# Mutations in a nanobody directed at a SPOR domain-containing protein

The only tyrosine in the target sequence lies on a strand, beside a leucine and just ahead of a loop of lysine, proline and arginine. The target was a SPOR domain-containing protein from the Telluria group, or possibly one domain of it, and the binder was a nanobody. All structures and binding changes described here were predicted by computation, and none was observed in an experiment.

Target sequence: MQIVVQLAAGTARLFQQQRRDEAAASELAQVLAQSGLALQALHPGSSDPVLSGFFHIDVQDQDSAARVIERLLQIGGVQAAYLKPRDEAP

Starting nanobody: DVQLVESGGGLVQPGGSLRLSCVASGFIIRIFMMGWVRQAPGKGLEWVSEIDTHGNAAYADSVKGRFAISRDNAKNTLYLQMNRLKPEDTAVYYCARGEVKDLNIDYAGQGTQVTVSS

In silico complex, binder last:
């Protein structure tokens, strides 16, 4: 299952450039490292400022997702974090 | 098994109020975007309201100031308080999981009928 993460454009840019001079980008990197998770671009290779702000995180279950989402929502540069709805109903 | 079960609909006079409830099972509502949609007779689905994981609410223009969405994460339950009801609010109301404002819905309940008539 996937978490959708939307970052503020500035935070997304700095995180992808691995810059440490912005607190939200540094805090995001620390949360991911502590959780053993990776933030993956939803639109890799895009230079579009809007599309480059969207990411996903792969998680195994809802309990893991809940813990990660709760931590992400406390970071100022994180505009949204939620579990991705499925493309088709069961 | 994901289930959404709506309740609280009924017949009410114009100007009246109703509170809809939606009990979720099989998932944790606090980590999903949740909302309400409605379908009036002979019409398509209409987005009514959405609540995000921060707890921020959004509303369709037709219901702003009259309806309030909320949730109780401990009870895994979504609510819609409907005030100053109008005949135009008559519809089947569905609790929905997904990006509800965009009608990207993966699960919805069976619906609850709201009828506003004198």
């Amino acid at each position: 299952m996937q978490i959708v993460v939307q970052l503020a454009a500035g935070t997304a840019r700095l995180f992808q450039q691995q810059r440490r001079d912005e607190a939200a980008a540094s805090e995001l990197a620390q949360v991911l490292a502590q959780s053993g998770l990776a933030l993956q671009a939803l639109h890799p290779g895009s230079s579009d400022p809007v599309l480059s702000g969207f990411f996903h995180i792969d998680v195994q279950d809802q309990d893991s997702a809940a813990r990660v989402i709760e931590r992400l929502l406390q970071i100022g540069g994180v505009q949204a974090a939620y579990l991705k709805p499925r493309d088709e109903a069961p | 098994d994901v289930q959404l079960v709506e309740s609280g609909g009924g017949l009410v006079q114009p100007g009246g109020s109703l509170r809809l409830s939606c009990v979720a099972s099989g998932f944790i509502i606090r980590i999903f975007m949740m909302g309400w949609v409605r379908q009036a007779p002979g019409k398509g689905l209409e987005w009514v309201s959405e609540i995000d994981t921060h707890g921020n609410a959004a509303y369709a223009d037709s219901v702003k100031g009259r309806f309030a969405i909320s949730r109780d994460n401990a009870k895994n339950t979504l609510y819609l308080q409907m005030n100053r009801l109008k005949p135009e609010d008559t519809a089947v109301y569905y609790c929905a999981r997904g990006e509800v404002k965009d009608l990207n819905i993966d699960y919805a309940g069976q619906g609850t009928q709201v009828t506003v008539s004198s």

Each variant was compared with the baseline, the best design up to that point. Numbering is sequential along each chain and follows no antibody scheme.

(1) I31A shortened an isoleucine in CDR1, the binder's first hypervariable loop. Its contacts were unknown because the starting design could not be placed reliably on the target. Applied to the baseline, I31A was predicted to disfavor binding. The variant could not be placed either, which left the loss unexplained.

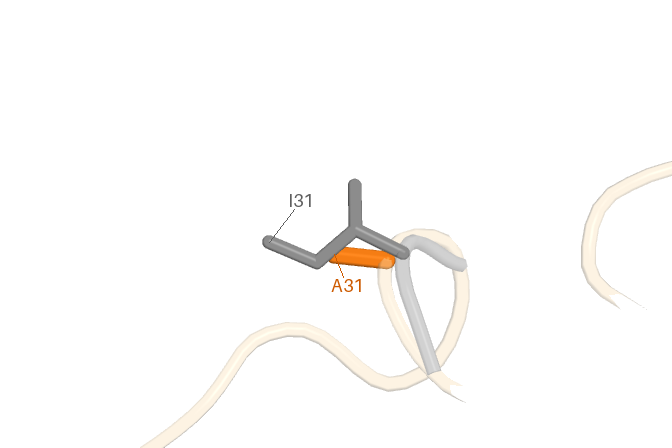
I31A, with the old binder laid onto the new pose, the old side chain gray and the new orange; target residues, blue in close-ups, are too distant to appear here. These views use one predicted model apiece and draw its polar contacts as dashes; the text goes by what most predictions agree on, which may be fewer bonds.

(2) G98S added a small polar side chain at the base of CDR3, where the glycine's contacts were likewise unknown. The computed verdict on binding was unfavorable. No dependable pose emerged to show why.

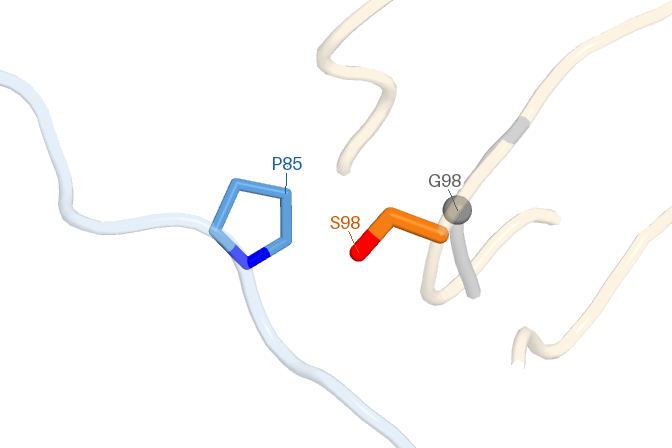
G98S, shown with target P85.

(3) A58F put an aromatic ring just beyond CDR2, replacing an alanine with no assignable contacts. Predicted engagement of the target intensified, and A58F was carried forward. The complex could now be modelled with confidence, yet F58 made no consistent contact with the target. Any benefit was presumably indirect, perhaps through support of CDR2.

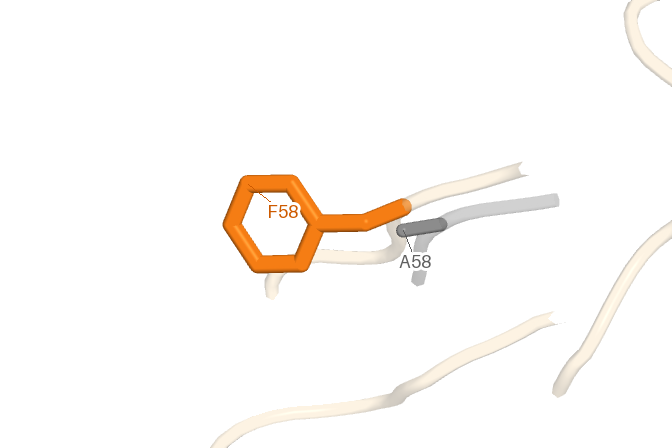
A58F, with no target residue near enough to draw.

(4) G98W placed the largest side chain where the glycine, in the new baseline, just grazed target P85. Predicted affinity fell far below that of the baseline. The variant had no reliable pose, suggesting that there was too little room for an indole ring.

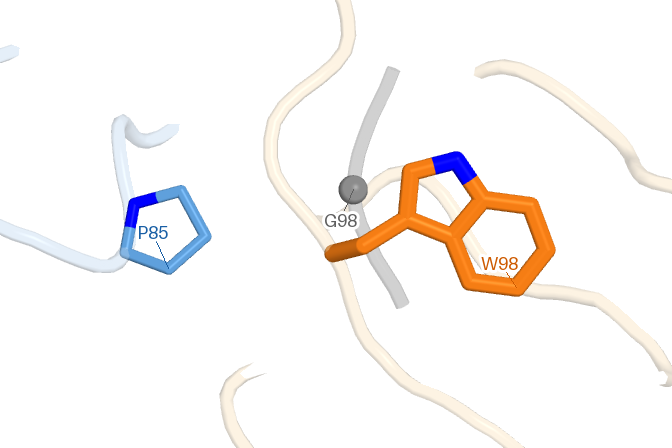
G98W, shown with target P85.

(5) I31N exchanged a hydrocarbon side chain for an amide. The isoleucine lay against target Q62, A66 and I69 on a helix and L83 on a strand, and its backbone hydrogen-bonded to that of L83. With I31N in the binder, engagement was expected to be severely impaired. No new contacts could be assigned, but a polar amide would probably be costly to bury among these largely nonpolar neighbors.

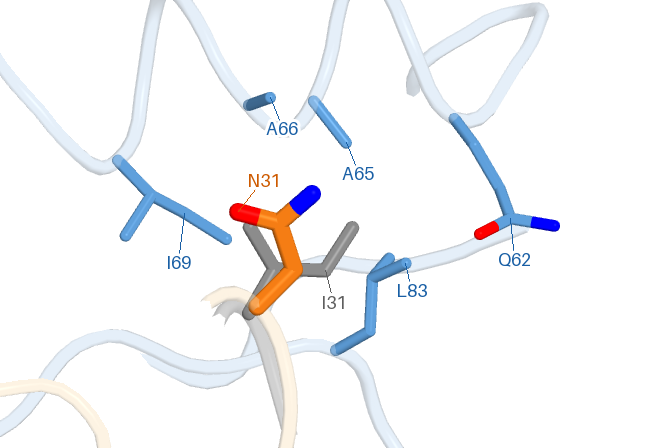
I31N laid onto the earlier design's pose, with target Q62, A65, A66, I69 and L83.

(6) M33D introduced a carboxylate at the end of CDR1, where methionine rested on target Y82. Under this mutation, the modelled interface became much weaker. The pose was uncertain, but a short, charged aspartate seemed a poor substitute for a flexible thioether that could lie along an aromatic ring.

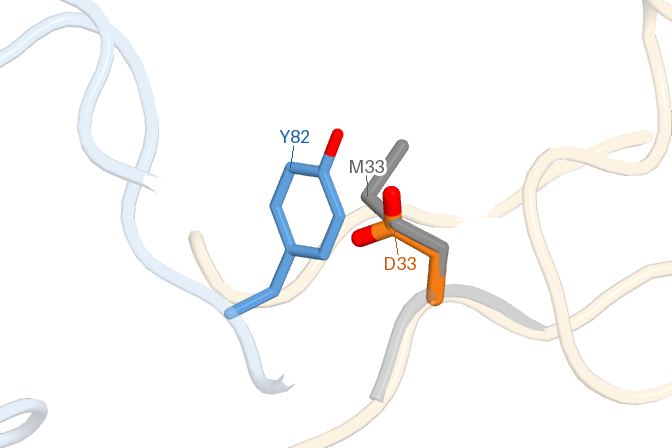
M33D laid onto the earlier design's pose, with target Y82.

(7) I28S put a small hydroxyl side chain on a CDR1 residue whose backbone hydrogen-bonded to target Q62. Introduced into the baseline, it was computed to disfavor binding. The variant could not be placed with confidence. Since serine offers the same backbone groups, the isoleucine side chain may have helped hold the loop in position.

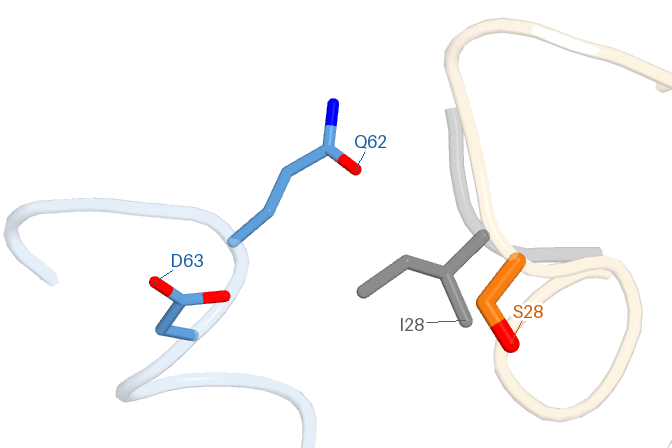
I28S, shown with target Q62 and D63.

(8) F27I replaced a CDR1 phenylalanine that only brushed target Q62 with a smaller, branched residue. The predicted verdict on binding was unfavorable. No trustworthy pose resulted, and so marginal a contact explained little; the ring may instead have supported the fold of the loop.

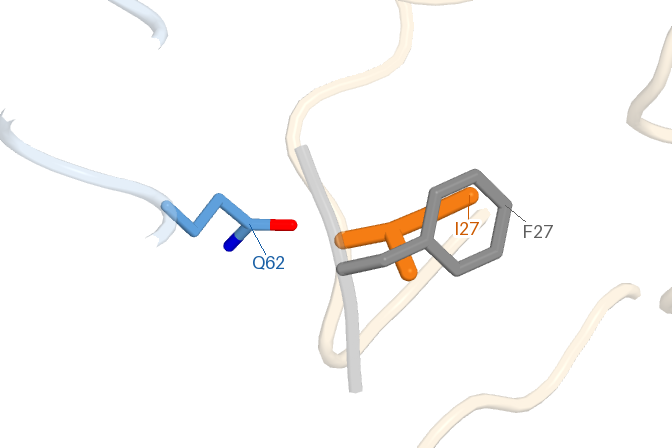
F27I, shown with target Q62.

(9) H54N altered CDR2, where histidine leaned on target L73 and hydrogen-bonded to the backbone of L73 and Q79. Modelled engagement of the target waned. The new contacts were unresolved. Asparagine can also form hydrogen bonds, but it may have lacked the reach and packing surface of the histidine.

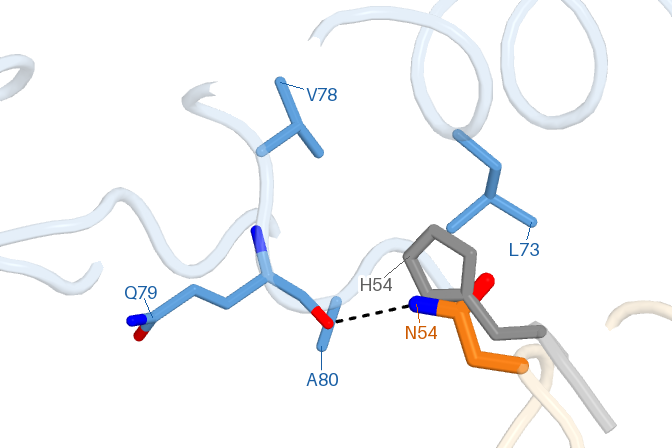
H54N, shown with target L73, V78, Q79 and A80.

(10) G98D brought a negative charge to the glycine position that lightly touched target P85. Computed affinity was greatly diminished relative to the baseline, and no clear pose remained. Small polar, aromatic and acidic replacements had all lost ground, which suggested a need for glycine's small size or backbone freedom.

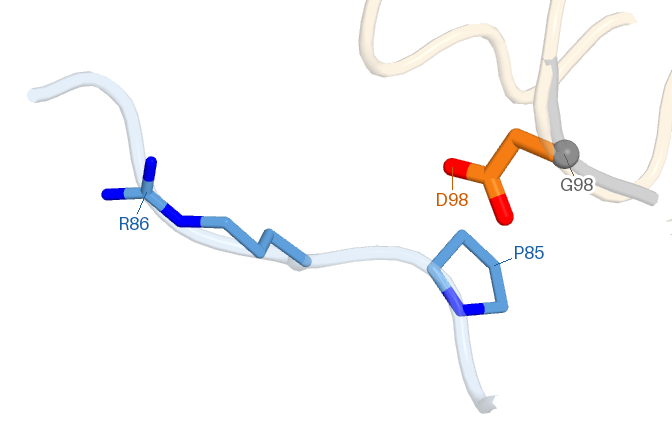
G98D laid onto the earlier design's pose, with target P85 and R86.

(11) T53N changed a CDR2 threonine that hydrogen-bonded to the backbone of target A81 and sat against Y82. With asparagine there, engagement was expected to be impaired. The variant gave no dependable pose. Threonine's compact pairing of hydroxyl and methyl groups probably served both contacts better than a longer amide could.

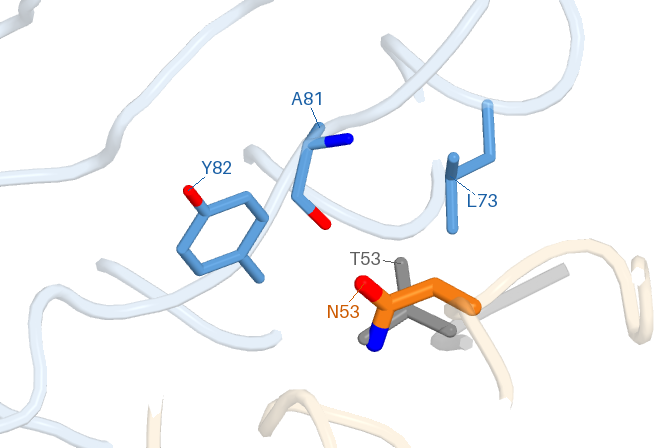
T53N, shown with target L73, A81 and Y82.

(12) I31M substituted an unbranched nonpolar side chain for the isoleucine lodged among target Q62, A66, I69 and L83. Under I31M, the predicted interface became far weaker. The binder could no longer be placed reliably. Taken with the alanine and asparagine results, this implied that shape mattered here as well as hydrophobicity.

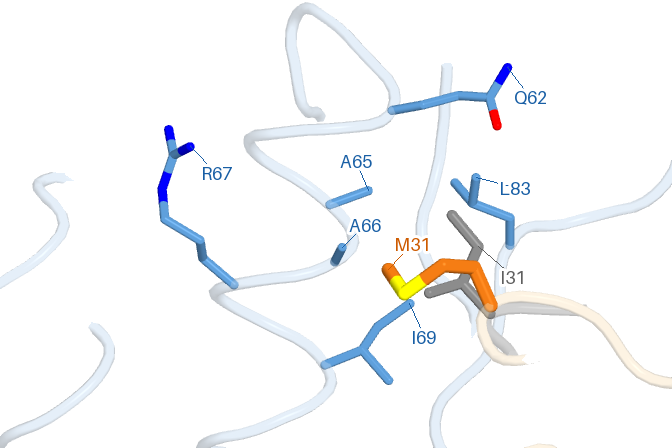
I31M laid onto the earlier design's pose, with target Q62, A65, A66, R67, I69 and L83.

(13) D106E lengthened a CDR3 aspartate that lay against target P85 and R86 and hydrogen-bonded to the R86 backbone. Applied to the baseline, it was predicted to disfavor binding strongly. The glutamate's contacts could not be established. Because the charge was unchanged, the extra methylene may have carried the carboxylate out of position for the backbone bond.

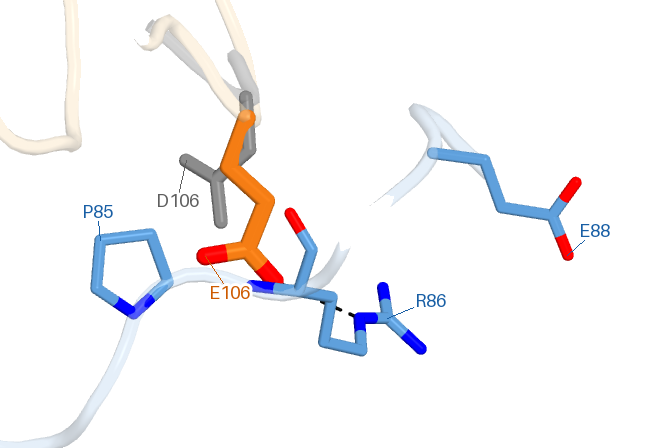
D106E, shown with target P85, R86 and E88.

(14) H54R placed a long, positively charged side chain where histidine contacted target L73 and bonded to the backbone of L73 and Q79. The computed verdict on binding was favorable, and H54R joined A58F in the baseline. Arginine kept both the packing and the hydrogen bonding at L73, while bonding to the backbone of V78 in place of Q79. Its reach and guanidinium donors probably suited the carbonyls exposed where the target helix ends, consistent with the loss predicted for the shorter asparagine.

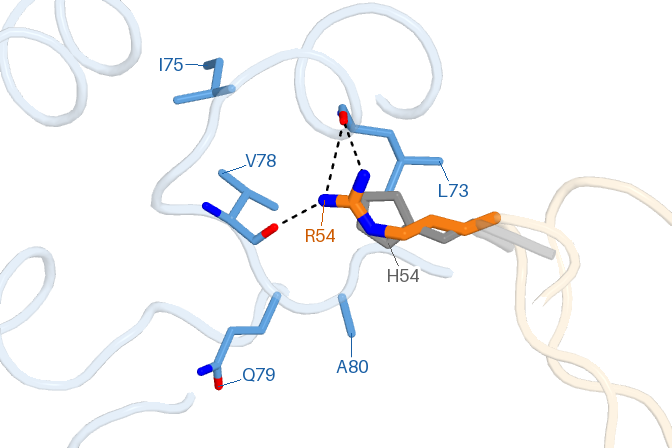
H54R, shown with target L73, I75, V78, Q79 and A80.

(15) D102G removed an acidic CDR3 side chain that had no persistent contact with the target. Predicted engagement was essentially unchanged, and the mutation was not retained. Glycine made no lasting contact either, so this part of the loop appeared to lie outside the interface.

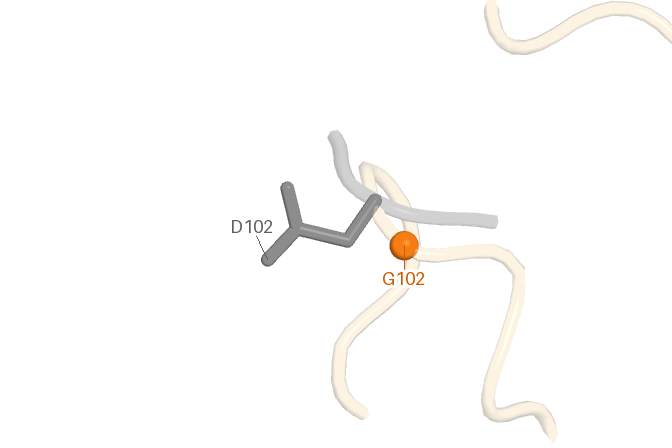
D102G, with no target residue near enough to draw.

(16) I31M was made again, now alongside R54, in a baseline whose isoleucine still touched target Q62, A66, I69 and L83 and shared a backbone hydrogen bond with L83. Predicted affinity dropped sharply against the baseline. The pose was again uncertain, and the change in CDR2 had apparently not relaxed the preference for isoleucine.

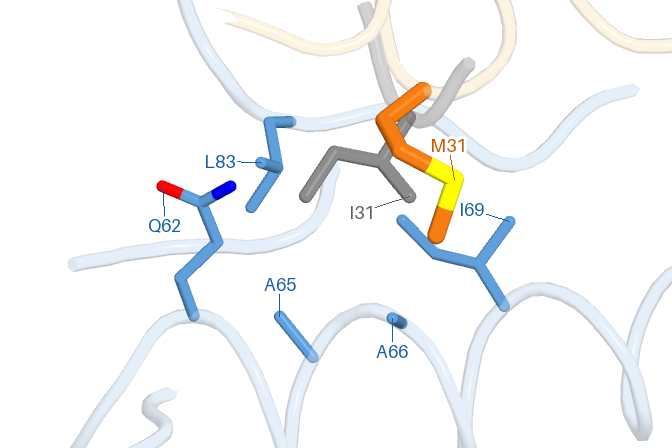
I31M, shown with target Q62, A65, A66, I69 and L83.

(17) I29F enlarged a CDR1 residue that made no regular contact with the target. With I29F in the binder, engagement was expected to be enhanced, and the mutation was kept. F29 had no stable target contact itself, but other contacts shifted. Binder I28 gained packing against target D63, binder F32 met target Q62, and binder E99 formed a salt bridge with target K84. Meanwhile, binder I31 and D106 lost their packing against Q62 and R86, respectively. The ring may have reshaped CDR1 and thereby adjusted how the whole binder sat.

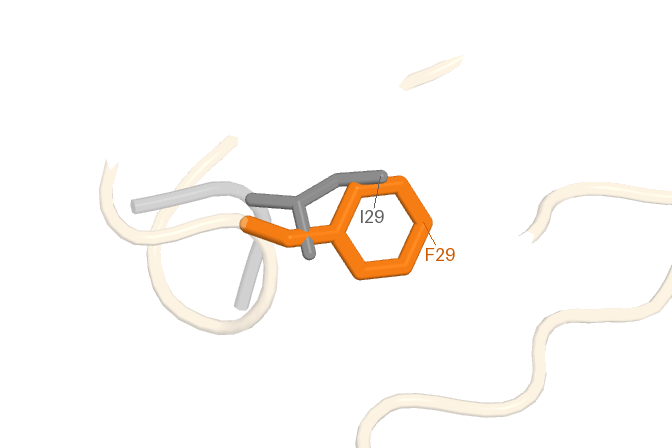
I29F, with no target residue near enough to draw.

The best design overall combined I29F, H54R and A58F. It was predicted to bind far better than the start, although its modelled interface was only moderately confident.

Final nanobody: DVQLVESGGGLVQPGGSLRLSCVASGFIFRIFMMGWVRQAPGKGLEWVSEIDTRGNAFYADSVKGRFAISRDNAKNTLYLQMNRLKPEDTAVYYCARGEVKDLNIDYAGQGTQVTVSS

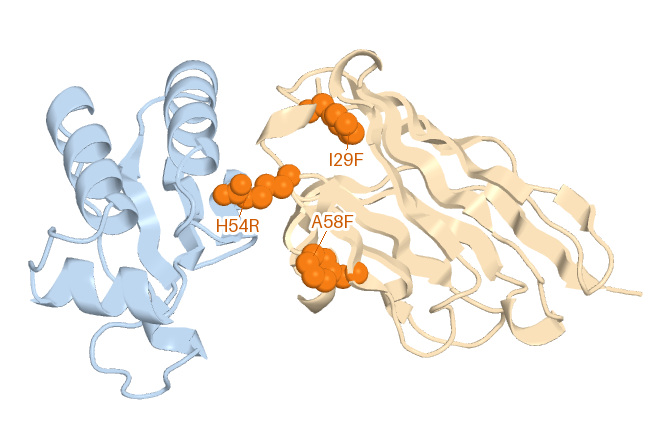
The whole final complex, with the target pale blue, the binder pale orange and the side chains that differ from the start as orange spheres.

For this target, the predictions favored nonpolar packing from CDR1 combined with hydrogen bonds to the target backbone. In CDR1 they favored a branched isoleucine at 31 against target A66, I69 and L83, methionine at 33 on Y82, and isoleucine at 28 beside Q62, D63 and A66. In CDR2 they favored a compact threonine at 53 for the A81 backbone and Y82, and a long hydrogen-bond donor, arginine, at 54 for the backbone of L73 and V78. In CDR3 they favored glycine at 98 and a short aspartate at 106 by target P85 and R86. Binder F32, against Q62 and L83, and binder E99, against Y82, K84 and P85, completed the interface but were never varied.

Phenylalanine was preferred at binder positions 27, 29 and 58 despite little or no direct contact. The changes to avoid, according to the predictions, were small or polar replacements at 28, 31 and 33, methionine at 31, asparagine at 53 or 54, a side chain at 98, and a longer acid at 106.